# Mutating a minibinder against a bacterial DUF2190 family protein

Target sequence: MSYQPGDRFTEVAGADLSTKRYHIVKLNTDGQVVLASAATDAIIGVLDNEPKQGEVAEVVTANGQGTFRVKAANATIAKDAFITTDANGKAVATTTTGNRVIGRAVRAFAANEIGEYIKANEKY

Starting 63-residue minibinder: MDMDMQELMEPVDDPFLQNLRDALREFARNNPERLRGGSGSGRAQRLFQRLLRFYQRLRRERM

The two are predicted to dock like this:
């Protein structure tokens, strides 16, 4: 059981995600959970467990009050930046219109660390 | 199913709801025969309905 806030969606992992907790995810064509790989993907949330392929992935959505956690890519993310995914399901800042966002940074993220974000009420 | 699809065509201003709506649209686009209630469609329909009800609940909670 998890105390993380936000609503959860559960569905079968479509790939080995056992090292990908806190990475950004989407659904593949069969409706299974895989890493998001482009900032324009239809992101469903952030992975909060370590499933192998075929096991159940738990996906946290940042819909509601509270702070949520995501793995930063190899760059810092400034406080208040809108967050999207890189090619590997890791958080990066975005100012590009059309990029999908998961939320906004609560504090600056160090590169490659787990940072905190909150629900975004608007896109950039 | 037509009313469900019509709801997915309506604009939403919340970035997360936009993402979820688009995921539903993509799933429906990739699985058209399964979502029309054809033979052998049970798993795809169950997944679509779970994701749709999740979207609908979150959309109502934005009120």
């Amino acid at each position: 059981m998890s105390y993380q806030p936000g609503d959860r969606f559960t569905e079968v992992a479509g790939a080995d995600l056992s090292t990908k907790r806190y990475h950004i995810v989407k659904l593949n064509t069969d409706g299974q959970v895989v890493l998001a790989s482009a900032a324009t993907d239809a992101i469903i949330g952030v992975l909060d467990n370590e499933p192998k392929q075929g096991e159940v992935a738990e996906v946290v959505t940042a819909n509601g009050q509270g702070t949520f956690r995501v793995k930063a890519a190899n760059a810092t993310i400034a406080k208040d930046a809108f967050i999207t995914t890189d090619a590997n399901g890791k958080a990066v800042a975005t100012t590009t219109t059309g990029n999908r966002v998961i939320g906004r940074a609560v504090r600056a993220f160090a590169a490659n660390e787990i940072g905190e974000y909150i629900k975004a009420n608007e896109k950039y | 199913m037509d009313m469900d699809m019509q709801e997915l065509m309506e604009p939403v201003d919340d970035p997360f709801l936009q993402n979820l709506r688009d995921a539903l649209r993509e799933f429906a686009r990739n699985n058209p025969e399964r979502l029309r209630g054809g033979s052998g469609s049970g798993r795809a329909q169950r997944l679509f309905q779970r994701l749709l009800r999740f979207y609908q609940r979150l959309r109502r909670e934005r009120m």

The site on this bacterial DUF2190 family protein spanned several strands and loops. In the starting model, binder helix 4 lay along target D7, F9, E11 and T61. Helix 2 ran from the target loops carrying R100 and K119 to K123 across to the one carrying T29 and D30.

All structures were computed, and calculation rather than experiment decided whether a mutation improved, reduced or maintained binding. Each round was made on the baseline, the best design up to that point.

## Round 1: L47R

L47R produced a predicted gain and became the baseline. The helix 4 leucine had packed against target E11 and G31. Arginine kept both contacts, reached Q32, formed a salt bridge with E11 and hydrogen-bonded to the D30 backbone. Binder R43 gave up its own bridge to E11, but a long cationic side chain at 47 apparently suited this acidic patch.

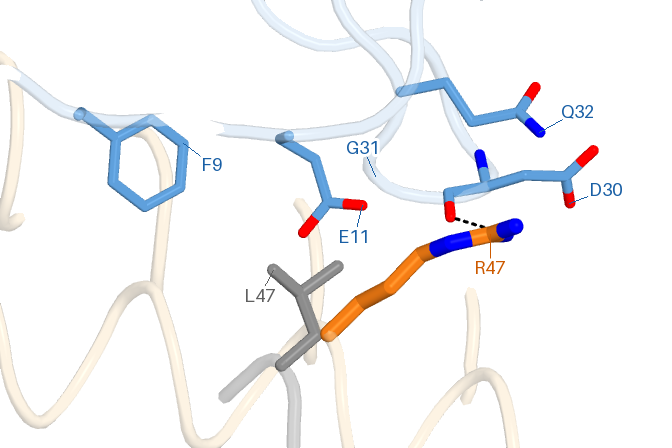
L47R near target E11, D30, G31 and Q32, with the old side chain gray, the new one orange and target residues blue. Only one of the repeated predictions is pictured each time, with dashes for its possible hydrogen bonds; a bond that most other predictions lack is treated as absent in the text.

## Round 2: R57L

R57L was predicted to be harmless, and the baseline stayed. Leucine lost the salt bridge from helix 4 to target D7 and found no lasting replacement. Binder E61 also ceased to sit near D7, so relief of that repulsion may have offset the loss.

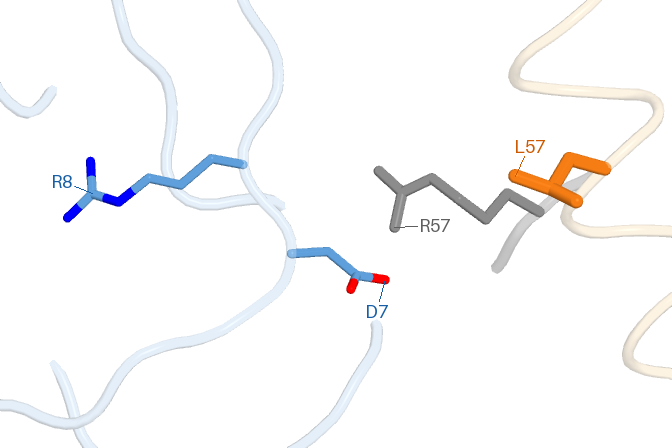
R57L beside target D7 and R8.

## Round 3: E26S, L51Y and L58E

Together, E26S, L51Y and L58E caused a large predicted loss. No reliable complex emerged, so only the old contacts offered clues. Binder E26 had grazed target A42, L51 had packed on F9 and L27, and L58 on D7 and N63. Tyrosine may have crowded a hydrophobic contact, or glutamate may have been repelled by D7.

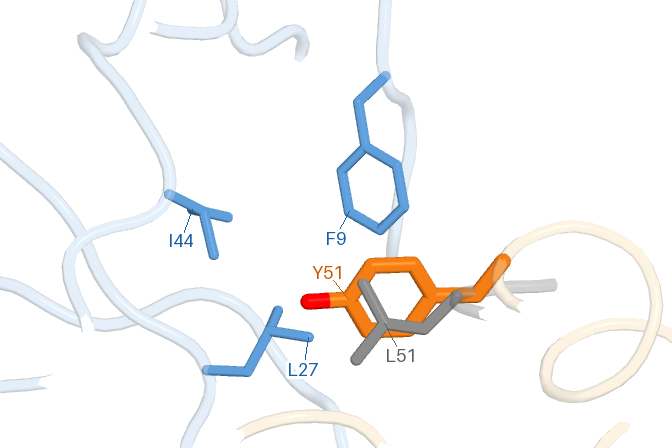
L51Y with target F9, L27 and I44.

## Round 4: R47K

Predicted affinity decreased with R47K. Lysine retained the hydrogen bond to the target D30 backbone and the packing on G31, but lost E11 and Q32. Positive charge alone was therefore insufficient. Arginine's longer reach and broad guanidinium group probably let it engage both sides of the patch.

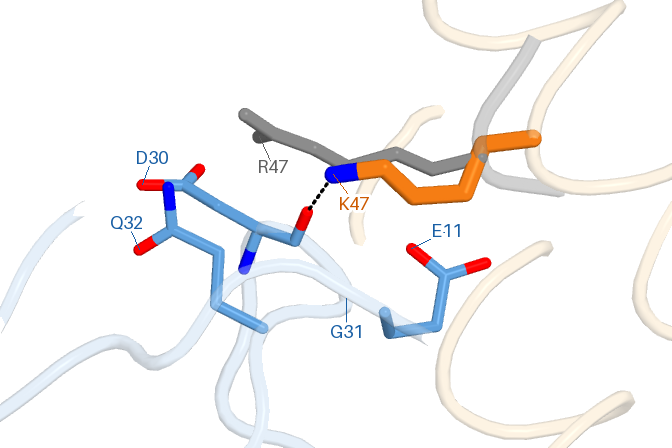
R47K among target E11, D30, G31 and Q32.

## Round 5: F27I and N30A

F27I with N30A was predicted to strengthen binding, and both joined the baseline. Near the end of helix 2, phenylalanine had rested on target D30 and G31, whereas isoleucine packed on T29. Alanine kept the asparagine's contact with T29. Smaller nonpolar groups may have fitted this loop better, and alanine favors helices, but neither mutation was tested alone.

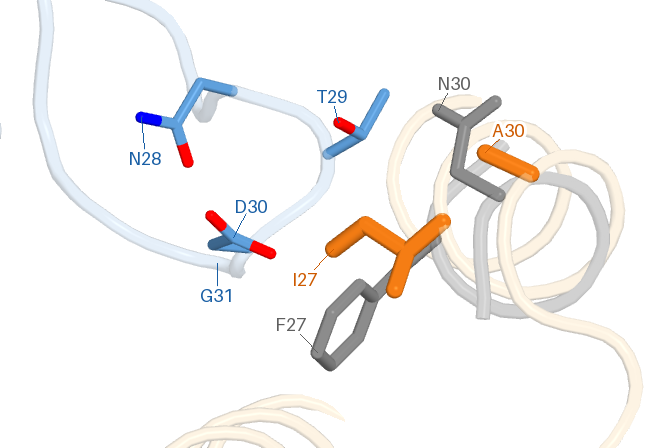
F27I and N30A against target N28 to G31.

## Round 6: N19Y and L51Y

The pair N19Y and L51Y was predicted to be very harmful, leaving the binder's placement uncertain. In helix 2, N19 had hydrogen-bonded to target R100 and the I43 backbone, an arrangement a bulky ring would struggle to reproduce. Tyrosine also again replaced the leucine lying on target F9 and L27. Either could have been responsible.

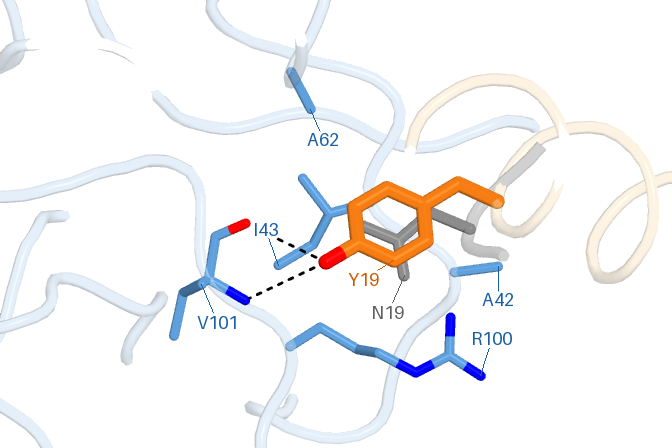
N19Y near target A42, I43, R100 and V101.

## Round 7: P15N, A23K and R47H

Predicted affinity fell sharply with P15N, A23K and R47H, and no dependable binding geometry was found. Binder P15 had packed on target N121, and A23 had lightly touched A42. Histidine, shorter and mostly neutral, seemed unlikely to replace the arginine spanning target E11, D30 and Q32, though its share of the loss was unknown.

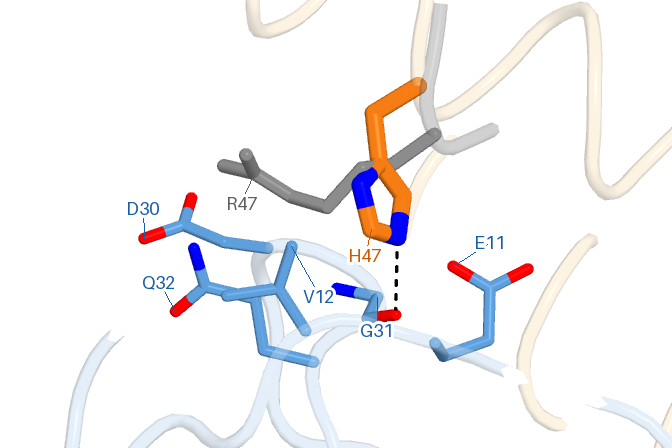
R47H with target E11, D30, G31 and Q32.

## Round 8: A23E and R62Q

A23E plus R62Q gave a large predicted loss. Where alanine had only brushed target A42, glutamate packed on both A42 and L27. Binder R62 had lacked a steady partner here; glutamine grazed target K119, which gained a salt bridge from binder D14. Despite these added contacts, a carboxylate pressed against nonpolar groups was plausibly costly, because it would have to shed water.

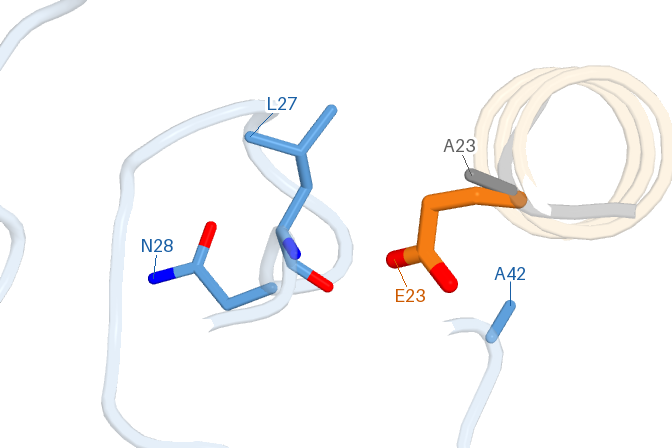
A23E facing target L27, N28 and A42.

## Round 9: F16M and A44V

F16M and A44V increased predicted affinity, and both were carried forward. Methionine in helix 2 kept the phenylalanine's packing on target I44 and T61, exchanging N63 for the hydrophobic I102. In helix 4, valine packed against target D30, which alanine had scarcely reached. A flexible chain and a slightly larger one may each have improved the fit, but their contributions could not be separated.

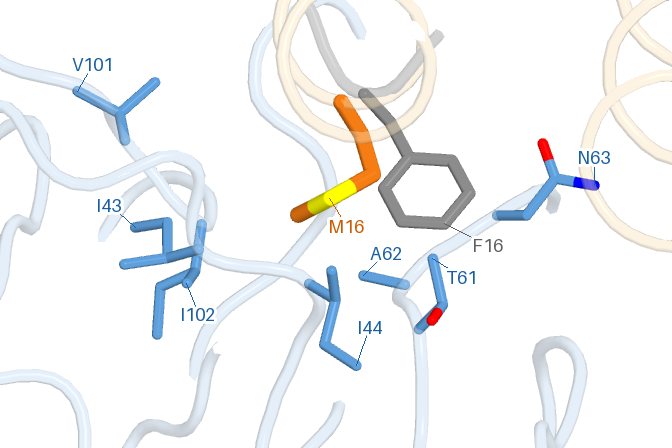
F16M among target I44, T61, N63 and I102.

## Round 10: R50M and F54W

R50M combined with F54W was predicted to weaken binding. In helix 4, methionine gave up the salt bridge to target E11 and made only glancing contact with F9. Tryptophan covered the same target residues as phenylalanine: D7, R8, F9 and T61. The missing bridge was the more visible explanation, although the larger ring may also have contributed.

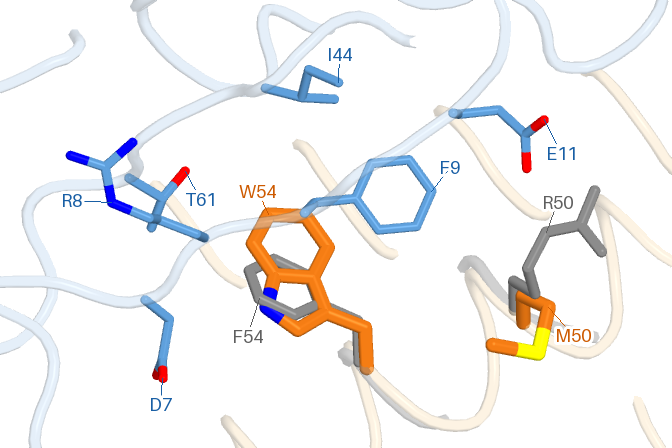
R50M and F54W along target D7, R8, F9, E11 and T61.

## Round 11: A23R and E26K

A steep predicted loss followed A23R and E26K, with no trustworthy model of the complex. Both original residues had lightly touched target A42, and A23 also I44. As with lysine and glutamate at binder position 23, a long charged chain may have been hard to accommodate, though the charge reversal at 26 complicated that reading.

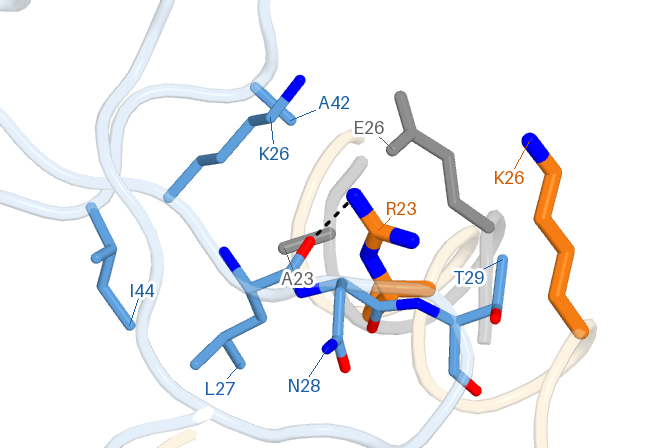
A23R and E26K near target L27, T29, A42 and I44.

## Round 12: D4E

D4E left predicted affinity essentially unchanged and was not kept. Neither acid made a persistent target contact from helix 1. Binder M16 lost its packing on target I102, with no evident cost.

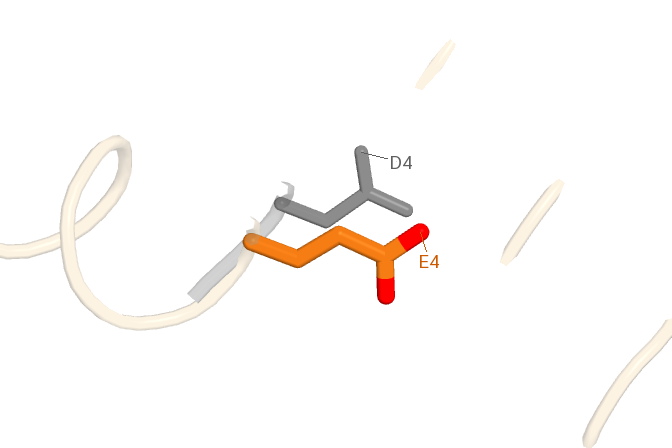
D4E, with no target residue close enough to draw.

## Round 13: V44A, F54W and R57D

V44A, F54W and R57D were predicted to weaken binding severely. Alanine surrendered the packing on target D30. Tryptophan held F9 and T61 but lost D7 and R8, while aspartate removed the salt bridge to D7. Since leucine had been tolerated at binder position 57, that bridge alone was an unlikely explanation. Reduced packing and an added negative charge near D7 may have compounded one another.

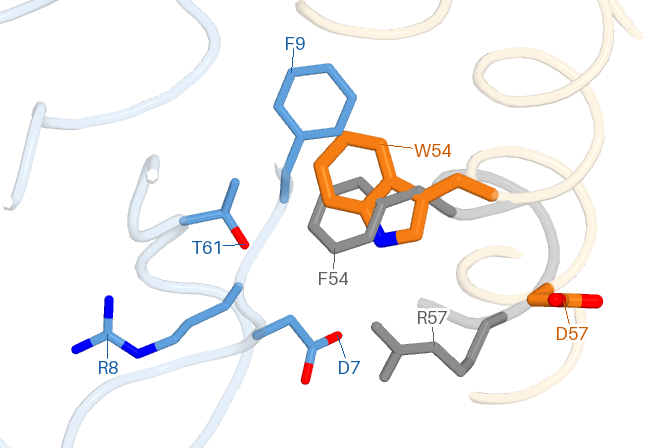
F54W and R57D beside target D7, R8, F9 and T61.

## Round 14: F54Y and E61K

With F54Y and E61K, predicted binding held about level, so the baseline remained. Tyrosine kept the packing on target R8, F9 and T61 and added hydrogen bonds to T61 and the G6 backbone. Lysine removed binder E61's unfavorable approach to target D7, but also its hydrogen bond to N63. Binder residues 54, 57 and 58 all lost contact with D7, so gains and losses may have cancelled.

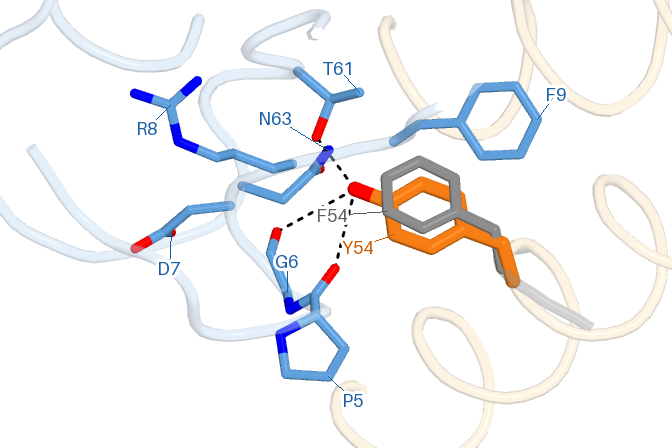
F54Y with target G6, R8, F9 and T61.

## Round 15: F54I and L58N

F54I and L58N led to a predicted loss. Of the phenylalanine's partners, isoleucine retained only target F9. Asparagine merely skimmed target P5, G6 and N63, where leucine had packed on D7 and N63, and binder R57 lost its bridge to D7. This end of helix 4 appeared to need broader nonpolar coverage.

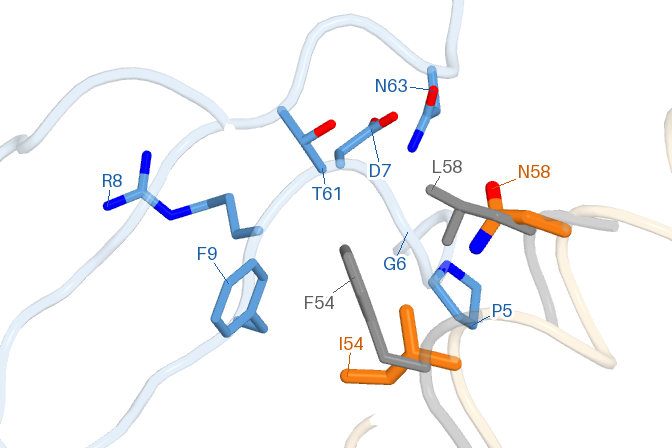
F54I and L58N over target P5 to F9, T61 and N63.

## Round 16: N19M, A23I and L58T

Predicted affinity dropped heavily with N19M, A23I and L58T, and the binder could not be placed reliably. Methionine could not reproduce N19's hydrogen bonds to target R100 and the backbones of I43 and V101. Isoleucine added bulk opposite A42 and I44, and threonine shortened the side chain that had covered D7 and N63. Any of these could have mattered.

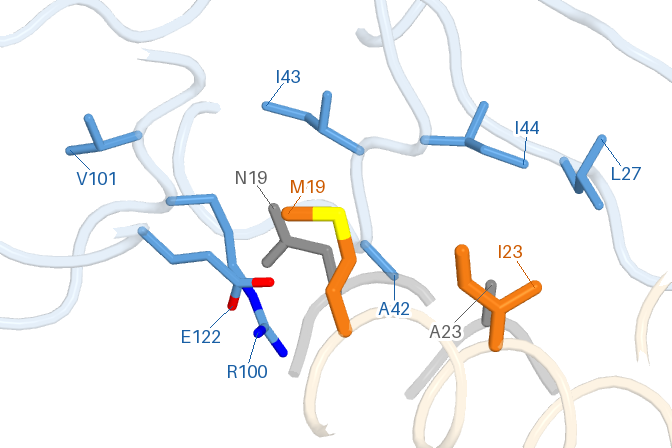
N19M and A23I near target A42, I43, I44, R100 and V101.

## Round 17: A30M, N31D and L58K

The combination of A30M, N31D and L58K was predicted to be harmful. Methionine packed on target T29 as alanine had, but the loop aspartate lost the asparagine's hydrogen bond to the T29 backbone. Lysine kept contact with target N63, bonded to the G6 backbone and bridged to D7. Binder R57 lost its bridge to D7 at the same time, so the new ion pair may have been only an exchange.

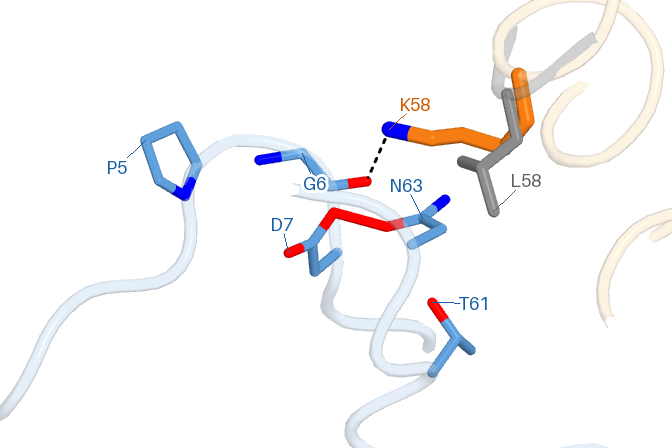
L58K with target G6, D7 and N63.

## Round 18: D13K, Q56R and M63Q

D13K, Q56R and M63Q brought a predicted gain and were all adopted. None of the new side chains held a steady target contact, and of the old ones only D13 had grazed target N121. Binder R62, however, no longer sat near the like-charged target K119, and it hydrogen-bonded to N63 and the A62 backbone. The benefit may have been indirect; the contacts did not reveal which mutation caused it.

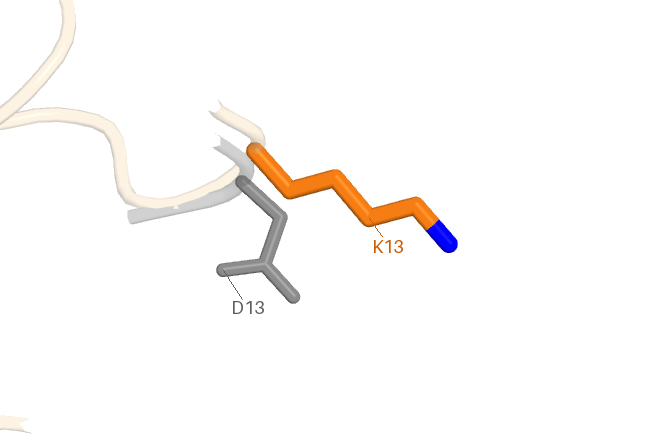
D13K, with no target residue near enough to show.

## The resulting design

The best design came from round 18 and carried D13K, F16M, F27I, N30A, A44V, L47R, Q56R and M63Q. It was predicted to bind far better than the starting design, with a confidently modelled interface.

Final sequence: MDMDMQELMEPVKDPMLQNLRDALREIARANPERLRGGSGSGRVQRRFQRLLRFYRRLRRERQ

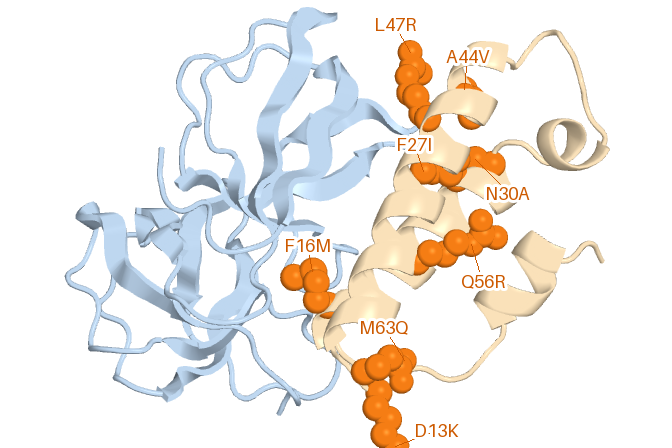
The final complex, with the target pale blue, the binder pale orange and side chains that differ from the start as orange spheres.

## What this target wants from a binder

The predictions favored arginine at binder position 47, spanning target E11, Q32 and the D30 backbone. This was the clearest preference, since single mutations placed it above both leucine and lysine. A second arginine at 50 also paired with E11, whereas the bridge from 57 to D7 appeared dispensable.

The other preferences rested on combined mutations and were less certain. Along helix 4, the models favored leucine at 51 on target F9 and L27, phenylalanine or possibly tyrosine at 54 across F9 and T61, and leucine at 58 beside D7. In helix 2, they favored methionine at 16 against target I44 and I102, asparagine at 19 to bond with R100 and nearby backbone, and alanine at 23. Modest nonpolar side chains at 27, 30 and 44 suited the target loop at T29 and D30, with binder N31 supplying a hydrogen bond.

The predictions argued against bulky or charged residues at 23, loss of the amide at 19, tyrosine at 51, tryptophan or isoleucine at 54, and polar replacements at 58. New contacts did not by themselves raise predicted affinity; their chemistry and what they displaced seemed to matter as well.